# Shaping a minibinder for a Sporosarcina thioredoxin

How can a small protein grip a surface that mixes greasy side chains, acidic groups and exposed backbone? This site on a Sporosarcina thioredoxin poses that problem: nonpolar groups favor burial, while polar groups that lose contact with water need new partners.

Target sequence: MGELRQVSKEDFNNEVLNSKVPVVIDFTTDGCGPCELIVPILKDIDEKYTGKLKIIQHNVDLDDLMNEANDHVKTYDVMGFPTIVIVKDGKAVDNILGIYDQEEIERRVQQVL

Starting 63-residue binder: LRIRFEFENSGIVVTYDKEGKLIIEDDGEKIYEANVTFKEMEEVVEDVSEEYGLIQSVRIEPN

Modelled complex:
């Protein structure tokens, strides 16, 4: 139905590293207005590239972040929210901080397909 | 490590660090400083957003 897959910090590595297709990871956090603006764009891309791409959202609890209880932020060099990370064959190949229009995000996605 | 909140259409910035120090700046000038809990920080950020505009960015800054 267009809901983006939500992935916990505990399931993150399995969902990302075992994927047979490139993974687009939306690193998001609660209370982040800009984080909400990219959601419709990612939903459209998810539908458009069905079977070729996996899109997940990983909501980062800022309290966990402050207590070093979520290693994925450091592992993927996430420096703010929202950040889109693209992983192909278990390797991060792109890291996009901030809001970009759909054309730019699709251009980057198409480079890894 | 500290978290930096920037707000739409204003020069207001809120930062919060691991020691609980919250600072509000207006165009680089400190206008408020306090030690607060994480929950109190969330309340301050919400209040700032209501007065000055939506959060434009949330950044993670090293020490």
């Amino acid at each position: 139905m267009g809901e983006l897959r939500q992935v916990s910090k505990e399931d993150f590595n399995n969902e990302v590293l075992n994927s047979k297709v490139p993974v687009v990871i939306d690193f998001t956090t609660d209370g982040c207005g800009p984080c909400e603006l990219i959601v419709p764009i990612l939903k459209d891309i998810d539908e458009k590239y069905t079977g070729k791409l996996k899109i997940i959202q990983h909501n980062v609890d800022l309290d966990d972040l402050m207590n070093e209880a979520n290693d994925h932020v450091k592992t993927y060099d996430v420096m703010g929210f929202p950040t889109i990370v693209i992983v192909k064959d278990g390797k991060a190949v792109d890291n996009i901080l901030g809001i970009y229009d759909q054309e730019e995000i699709e251009r980057r996605v198409q480079q890894v397909l | 490590l500290r978290i930096r909140f920037e707000f739409e259409n204003s020069g207001i910035v809120v930062t919060y660090d691991k020691e609980g120090k919250l600072i509000i700046e207006d165009d680089g000038e400190k206008i408020y400083e306090a030690n607060v809990t994480f929950k109190e920080m969330e309340e301050v950020v919400e209040d700032v957003s209501e007065e000055y505009g939506l959060i434009q960015s949330v950044r993670i800054e090293p020490n």

The site includes the target's helical L62, D63, L65 and M66, its loop residues C32, E68 and M79 to F81, and L97 on a strand. All structures and outcomes here come from a structural model, so they are plausible predictions that no experiment has checked. Mutations are always in the binder, and each variant is compared with the reference, the best design up to that point.

## Y16→Q/Q56→S/R59→D/I60→V

Y16 rests against target M66, Q56 grazes target P34, and R59 meets target L97. I60 lies against target L65 and M79 to F81, with a backbone hydrogen bond to M79. What happens when all four change?

Result: The variant ranks far worse and is dropped. The model cannot place it reliably on the target. Lost nonpolar surface may be responsible, but no single mutation can be blamed.

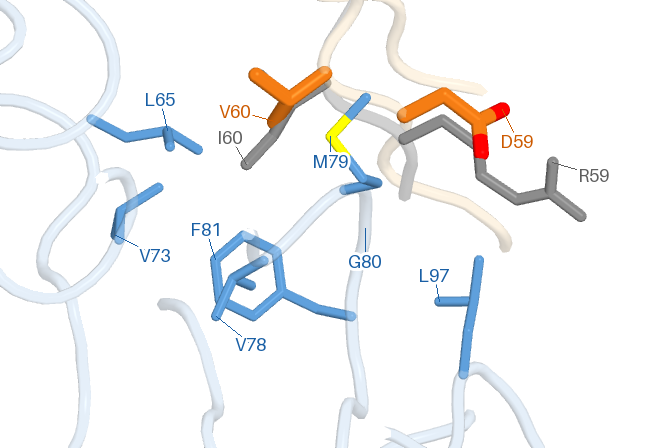
I60→V and R59→D near target L65, M79 to F81 and L97, with old side chains gray, new ones orange and target residues blue. Only one of the repeated predictions is pictured each time, with dashes for its possible hydrogen bonds; the text follows the consensus of the predictions, so the two can differ.

## K18→Q

Loop residue K18 touches target M66 and forms a salt bridge with target E68. How does a neutral amide compare?

Result: It ranks better and becomes the reference. Q18 gives up the salt bridge but still touches M66 and hydrogen-bonds to its backbone. That bond may be worth more than a charge pair competing with water.

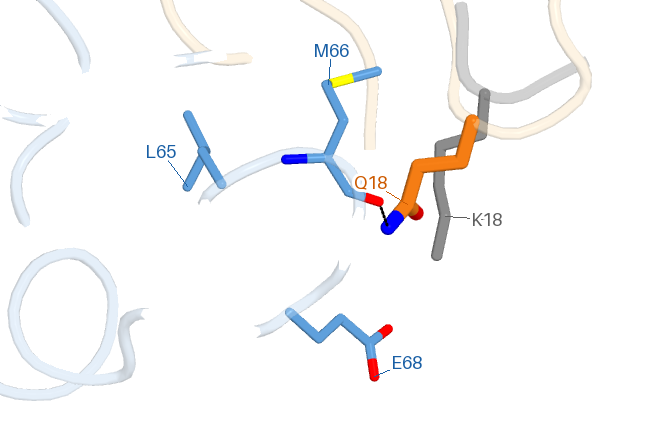
K18→Q beside target L65, M66 and E68.

## F38→A

From the binder's helix, F38 reaches target L62, D63 and M66. What follows from removing its ring?

Result: The variant ranks worse, so F38 stays. A38 reaches only D63, and although binder I3 gains contact with target L65, this apparently cannot make up for the lost cover over L62 and M66.

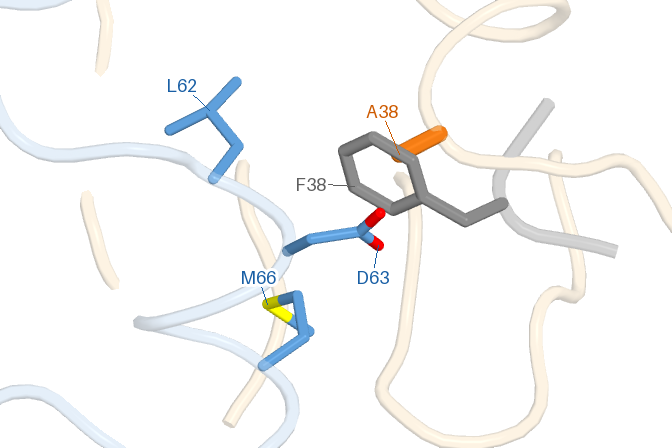
F38→A beside target L62, D63 and M66.

## S57→T

S57, on the binder's fifth strand, makes no lasting contact with the target. Does an added methyl group matter?

Result: The ranking is worse, and serine is kept. T57 also stays clear of the target, so contacts do not explain the decline.

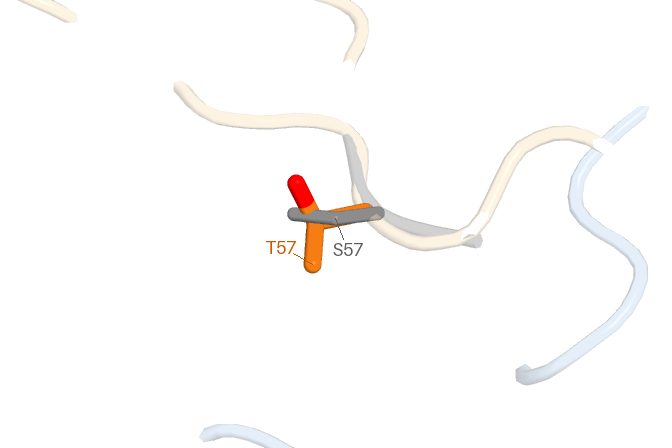
S57→T, with no target residue near enough to show.

## S57→A

What if the same serine, still out of contact, loses its hydroxyl?

Result: The variant ranks about the same and is not adopted. A57 just brushes target P34. The hydroxyl seems dispensable.

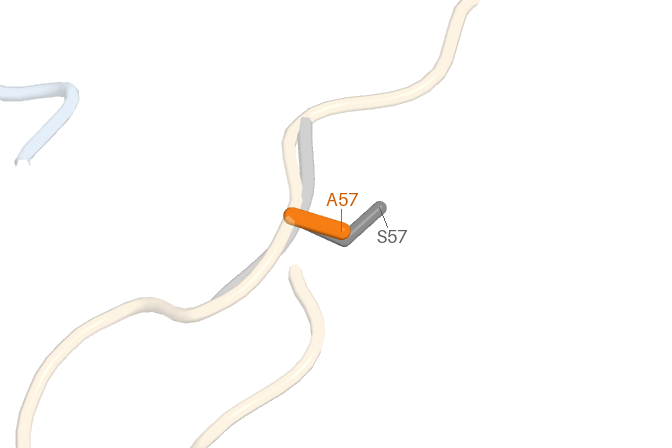
S57→A, with no target residue in range.

## I60→D

I60 nestles against target L65, M79 and F81, and its backbone hydrogen-bonds to M79. How does a carboxylate fare here?

Result: Far worse, with no dependable binding arrangement, so I60 remains. Burying a charge among these nonpolar side chains would probably cost hydration and offer little in return.

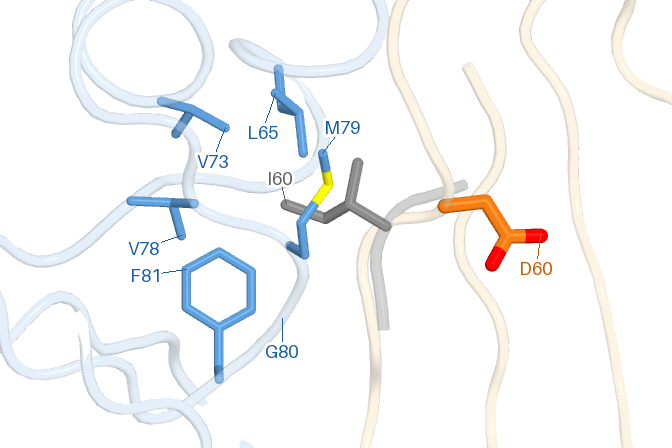
I60→D, overlaid on the earlier design's pose, near target L65, V73 and V78 to F81.

## I55→M

Loop residue I55 skims target G31, G33 and P34. What does an unbranched, flexible side chain do?

Result: It ranks worse and is set aside. M55 makes the same faint contacts, leaving the cause unclear.

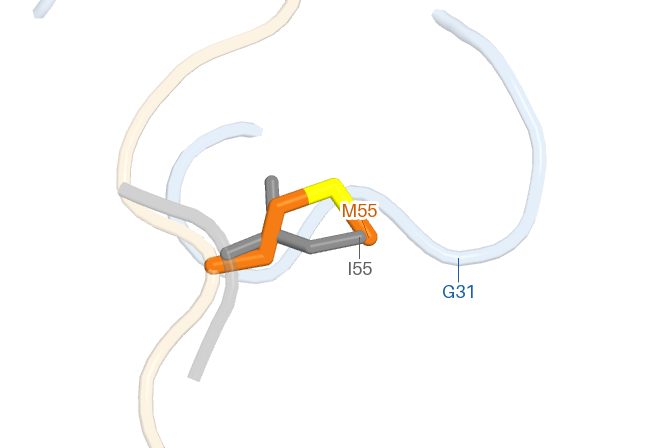
I55→M near target G31.

## S57→R

S57 has no regular partner on the target. What is the effect of a long, positive side chain?

Result: This variant ranks worse, and the reference stands. R57 finds no partner either. Taken with threonine and alanine, it suggests that the position prefers small residues, for reasons the contacts do not reveal.

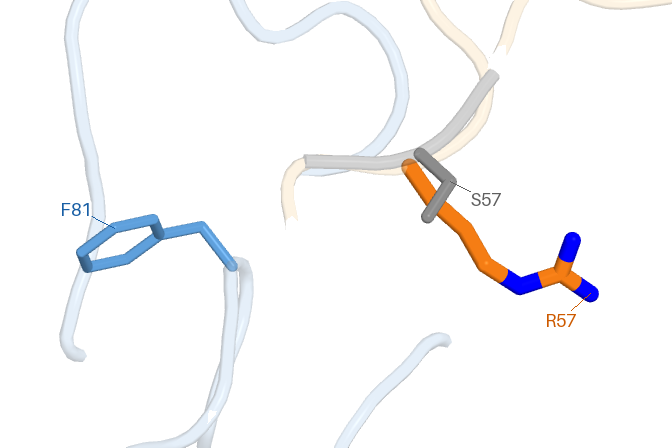
S57→R near target F81.

## I55→F

I55 only fringes target G31, G33 and P34. How does an aromatic ring compare?

Result: The variant ranks far worse and is discarded, even though F55 presses against target G31 and C32 and forms a backbone hydrogen bond with G33. Perhaps accommodating the ring strains the binder's loop. More contact does not guarantee a better design.

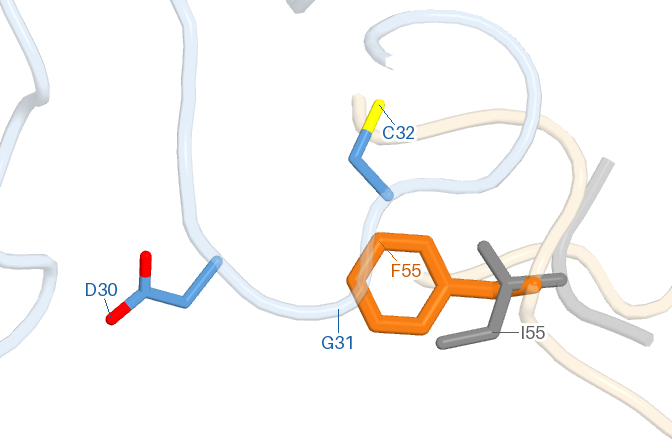
I55→F beside target D30, G31 and C32.

## D17→A/I55→Q/S57→N/I60→A

D17 grazes target M66, I55 skims the target around G33, and S57 makes no lasting contact. I60 meets target L65, M79 and F81. What do these mutations do together?

Result: They rank far worse, yield no trustworthy placement and are dropped. Shrinking I60 plausibly leaves a nonpolar gap, but the other mutations may also contribute.

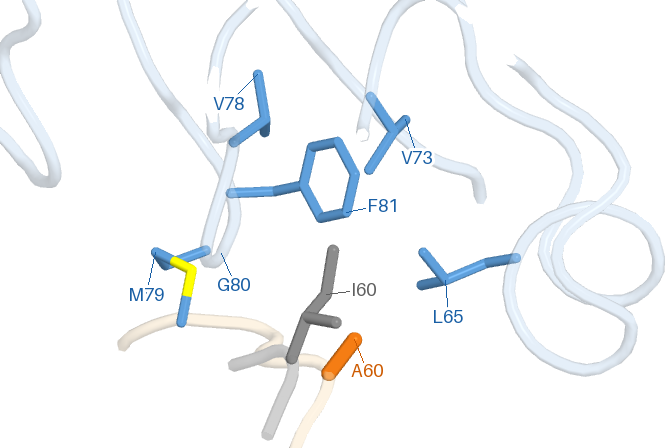
I60→A near target L65, V73 and V78 to F81.

## I3→Y/Y16→H/Q56→T/R59→H

I3 lies against target L62 and M66, and Y16 also meets M66. Q56 brushes target P34, while R59 touches target L97. How does this combination fare?

Result: The model settles on no convincing complex, and the variant ranks far worse. The reference is unchanged. Tyrosine might crowd the space at position 3, though its effect is not isolated.

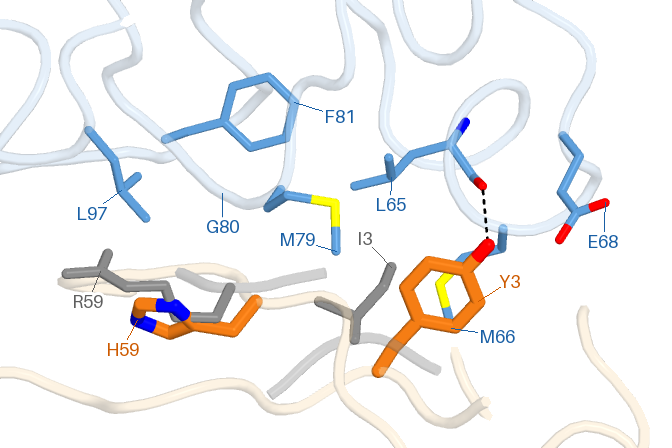
I3→Y and R59→H near target L65, M66, E68, M79 to F81 and L97.

## V58→I

In the reference, V58 touches target F81 and shares a backbone hydrogen bond with it. What does one more carbon do?

Result: The variant ranks better and takes over as the reference. I58 keeps both interactions and also reaches target C32, as valine did in the starting design. Isoleucine likely fills this space more fully while retaining the branched shape that suits a strand.

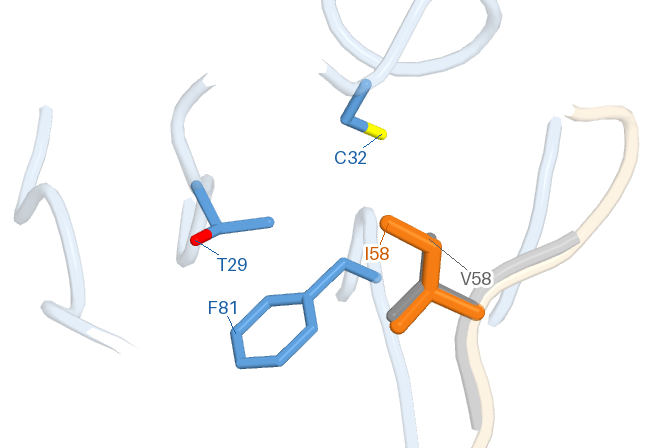
V58→I beside target T29, C32 and F81.

## I58→Q

I58 sits against target C32 and F81, bonded to the F81 backbone. How does a polar side chain of similar size compare?

Result: Far worse, with no reliable docking, so I58 is retained. The amide probably lacks partners on this nonpolar surface.

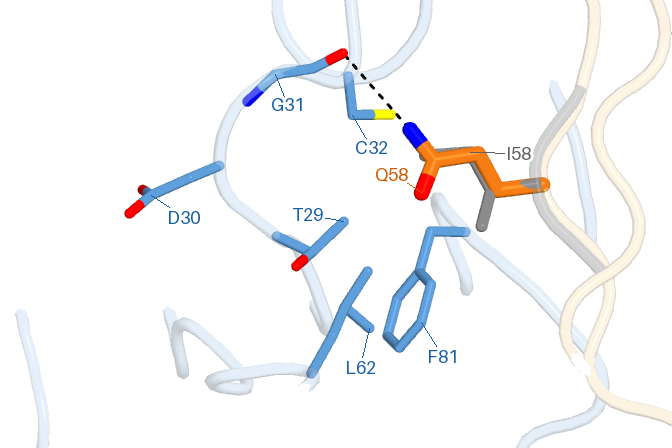
I58→Q near target T29 to C32, L62 and F81.

## L1→P/E19→K/S49→A/R59→L

L1 touches target L65 and R59 touches target L97, whereas E19 and S49 have no lasting target contacts. What is the net effect?

Result: The ranking is essentially unchanged, and the reference stays. P1 still meets L65, L59 only grazes target M79, G80 and L97, and K19 and A49 remain out of contact. Binder Q18 gains a hydrogen bond to target E68. The mutations may each be mild, or their effects may cancel.

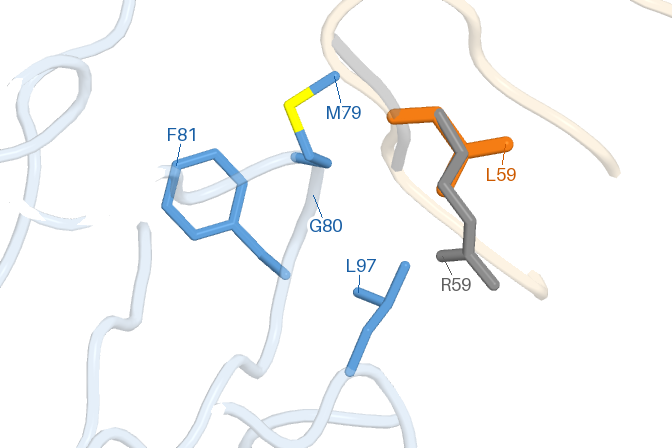
R59→L near target M79 to F81 and L97.

## I3→L/E6→T/D27→N/L54→P

I3, on the first strand, contacts target L62 and M66. E6, D27 and L54 do not steadily touch the target. How does the set compare?

Result: It ranks better, and all four mutations enter the reference. L3 touches the same target residues, and T6, N27 and P54 stay off the interface. A closer leucine fit, less negative charge or a stiffer loop could each help, but the contacts do not distinguish among them.

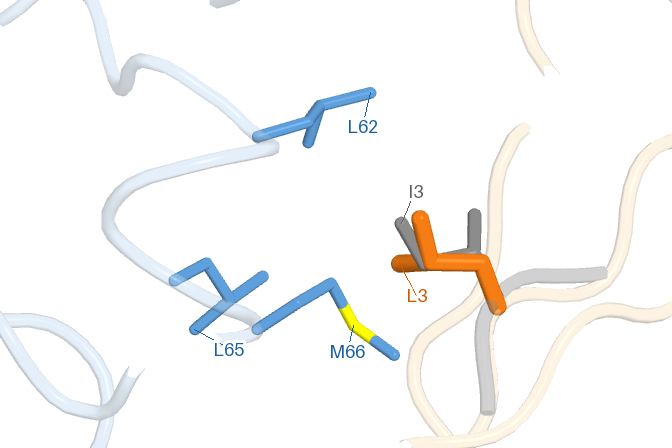
I3→L beside target L62, L65 and M66.

## L1→M/Q18→K/N35→K/R59→L

L1 meets target L65, Q18 touches target M66 and hydrogen-bonds to its backbone, and R59 meets target L97. N35 lies off the interface. What happens on changing all four?

Result: The variant ranks worse and is not kept. M1 adds contact with M66, K35 finds no partner, and L59 only brushes target M79, G80 and L97. K18 touches M66 and E68 and restores the salt bridge, but loses the backbone bond. That trade fits the earlier preference for glutamine, although the other mutations may share responsibility.

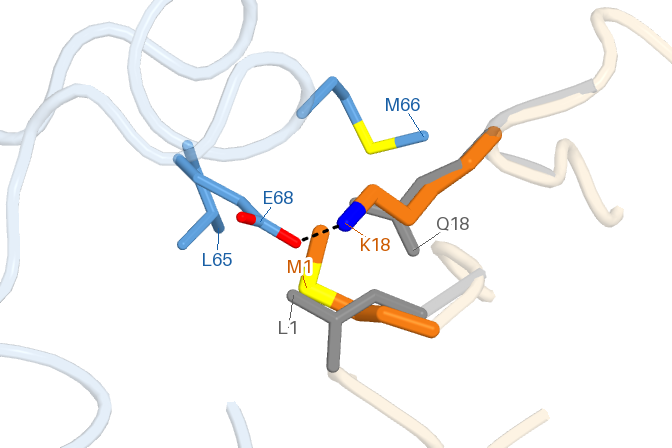
Q18→K and L1→M beside target L65, M66 and E68.

## E51→K

Helix residue E51 has no lasting target contact. Does reversing its charge matter?

Result: The two designs rank about level, so E51 stays. K51 likewise misses the target, which probably explains the indifference.

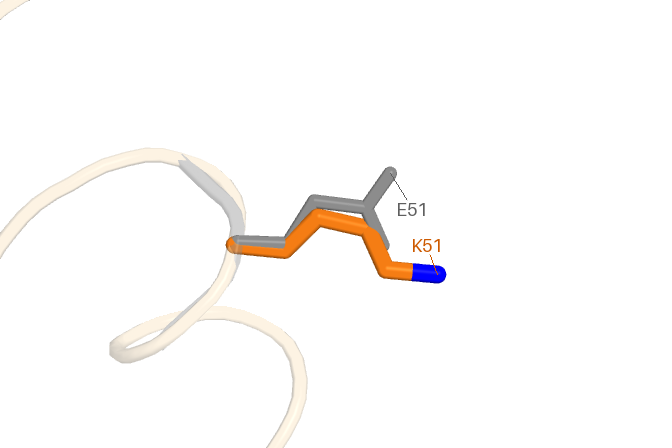
E51→K, with no target residue close enough to draw.

## Q56→E

Q56 lightly touches target P34. What does swapping its amide for an acid do?

Result: The ranking hardly moves, and Q56 is kept. E56 makes the same glancing contact, so its charge can probably remain in water.

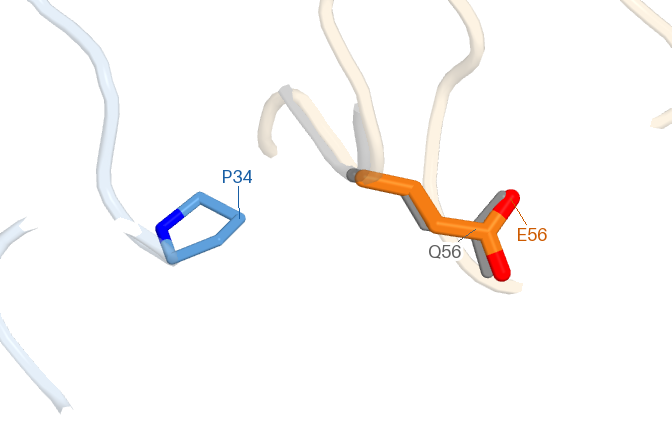
Q56→E near target P34.

## E50→R

E50, also on the helix, is not engaged with the target. How does arginine compare?

Result: It ranks about the same and is not carried forward. R50 gains no target partner, suggesting that charge matters little here.

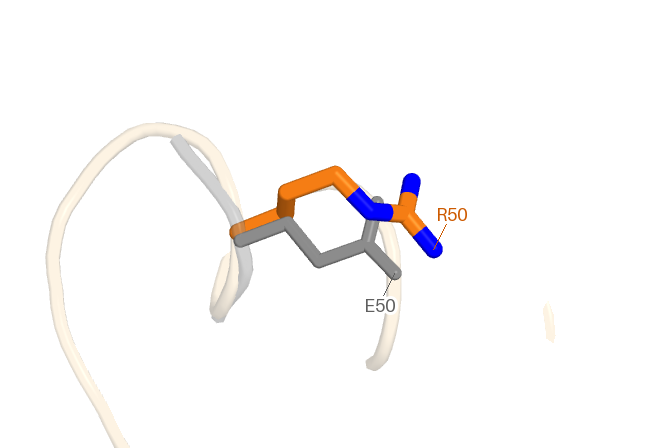
E50→R, with no target residue nearby to show.

## What this target wants from a binder

The best design carries I3→L/E6→T/K18→Q/D27→N/L54→P/V58→I. It ranks far better than the start, and its interface is predicted with confidence.

Final sequence: LRLRFTFENSGIVVTYDQEGKLIIEDNGEKIYEANVTFKEMEEVVEDVSEEYGPIQSIRIEPN

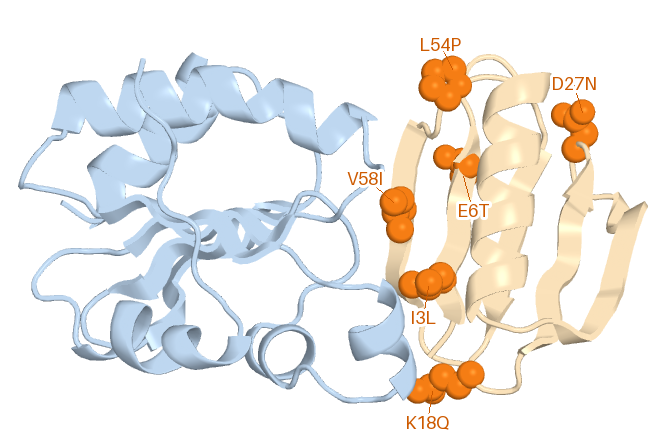
The whole final complex, with the target pale blue, the binder pale orange and side chains that differ from the start as orange spheres.

The predictions favor a binder strand that hydrogen-bonds, backbone to backbone, with target M79 and F81. Branched nonpolar side chains suit it: binder I58 covers target C32 and F81, and binder I60 covers target L65 and V78 to F81. Between them, binder R59 rests against target L97.

They also favor nonpolar cover for target L62, L65 and M66, supplied by binder L1, L3, F5 and F38, with the ring at 38 preferred to alanine. At binder position 18, glutamine bonded to the target's M66 backbone is preferred to lysine paired with its E68.

The model disfavors glutamine at binder position 58, aspartate at 60, methionine or phenylalanine at 55, and threonine or arginine at 57. Charge changes at binder positions 50, 51 and 56 make little predicted difference.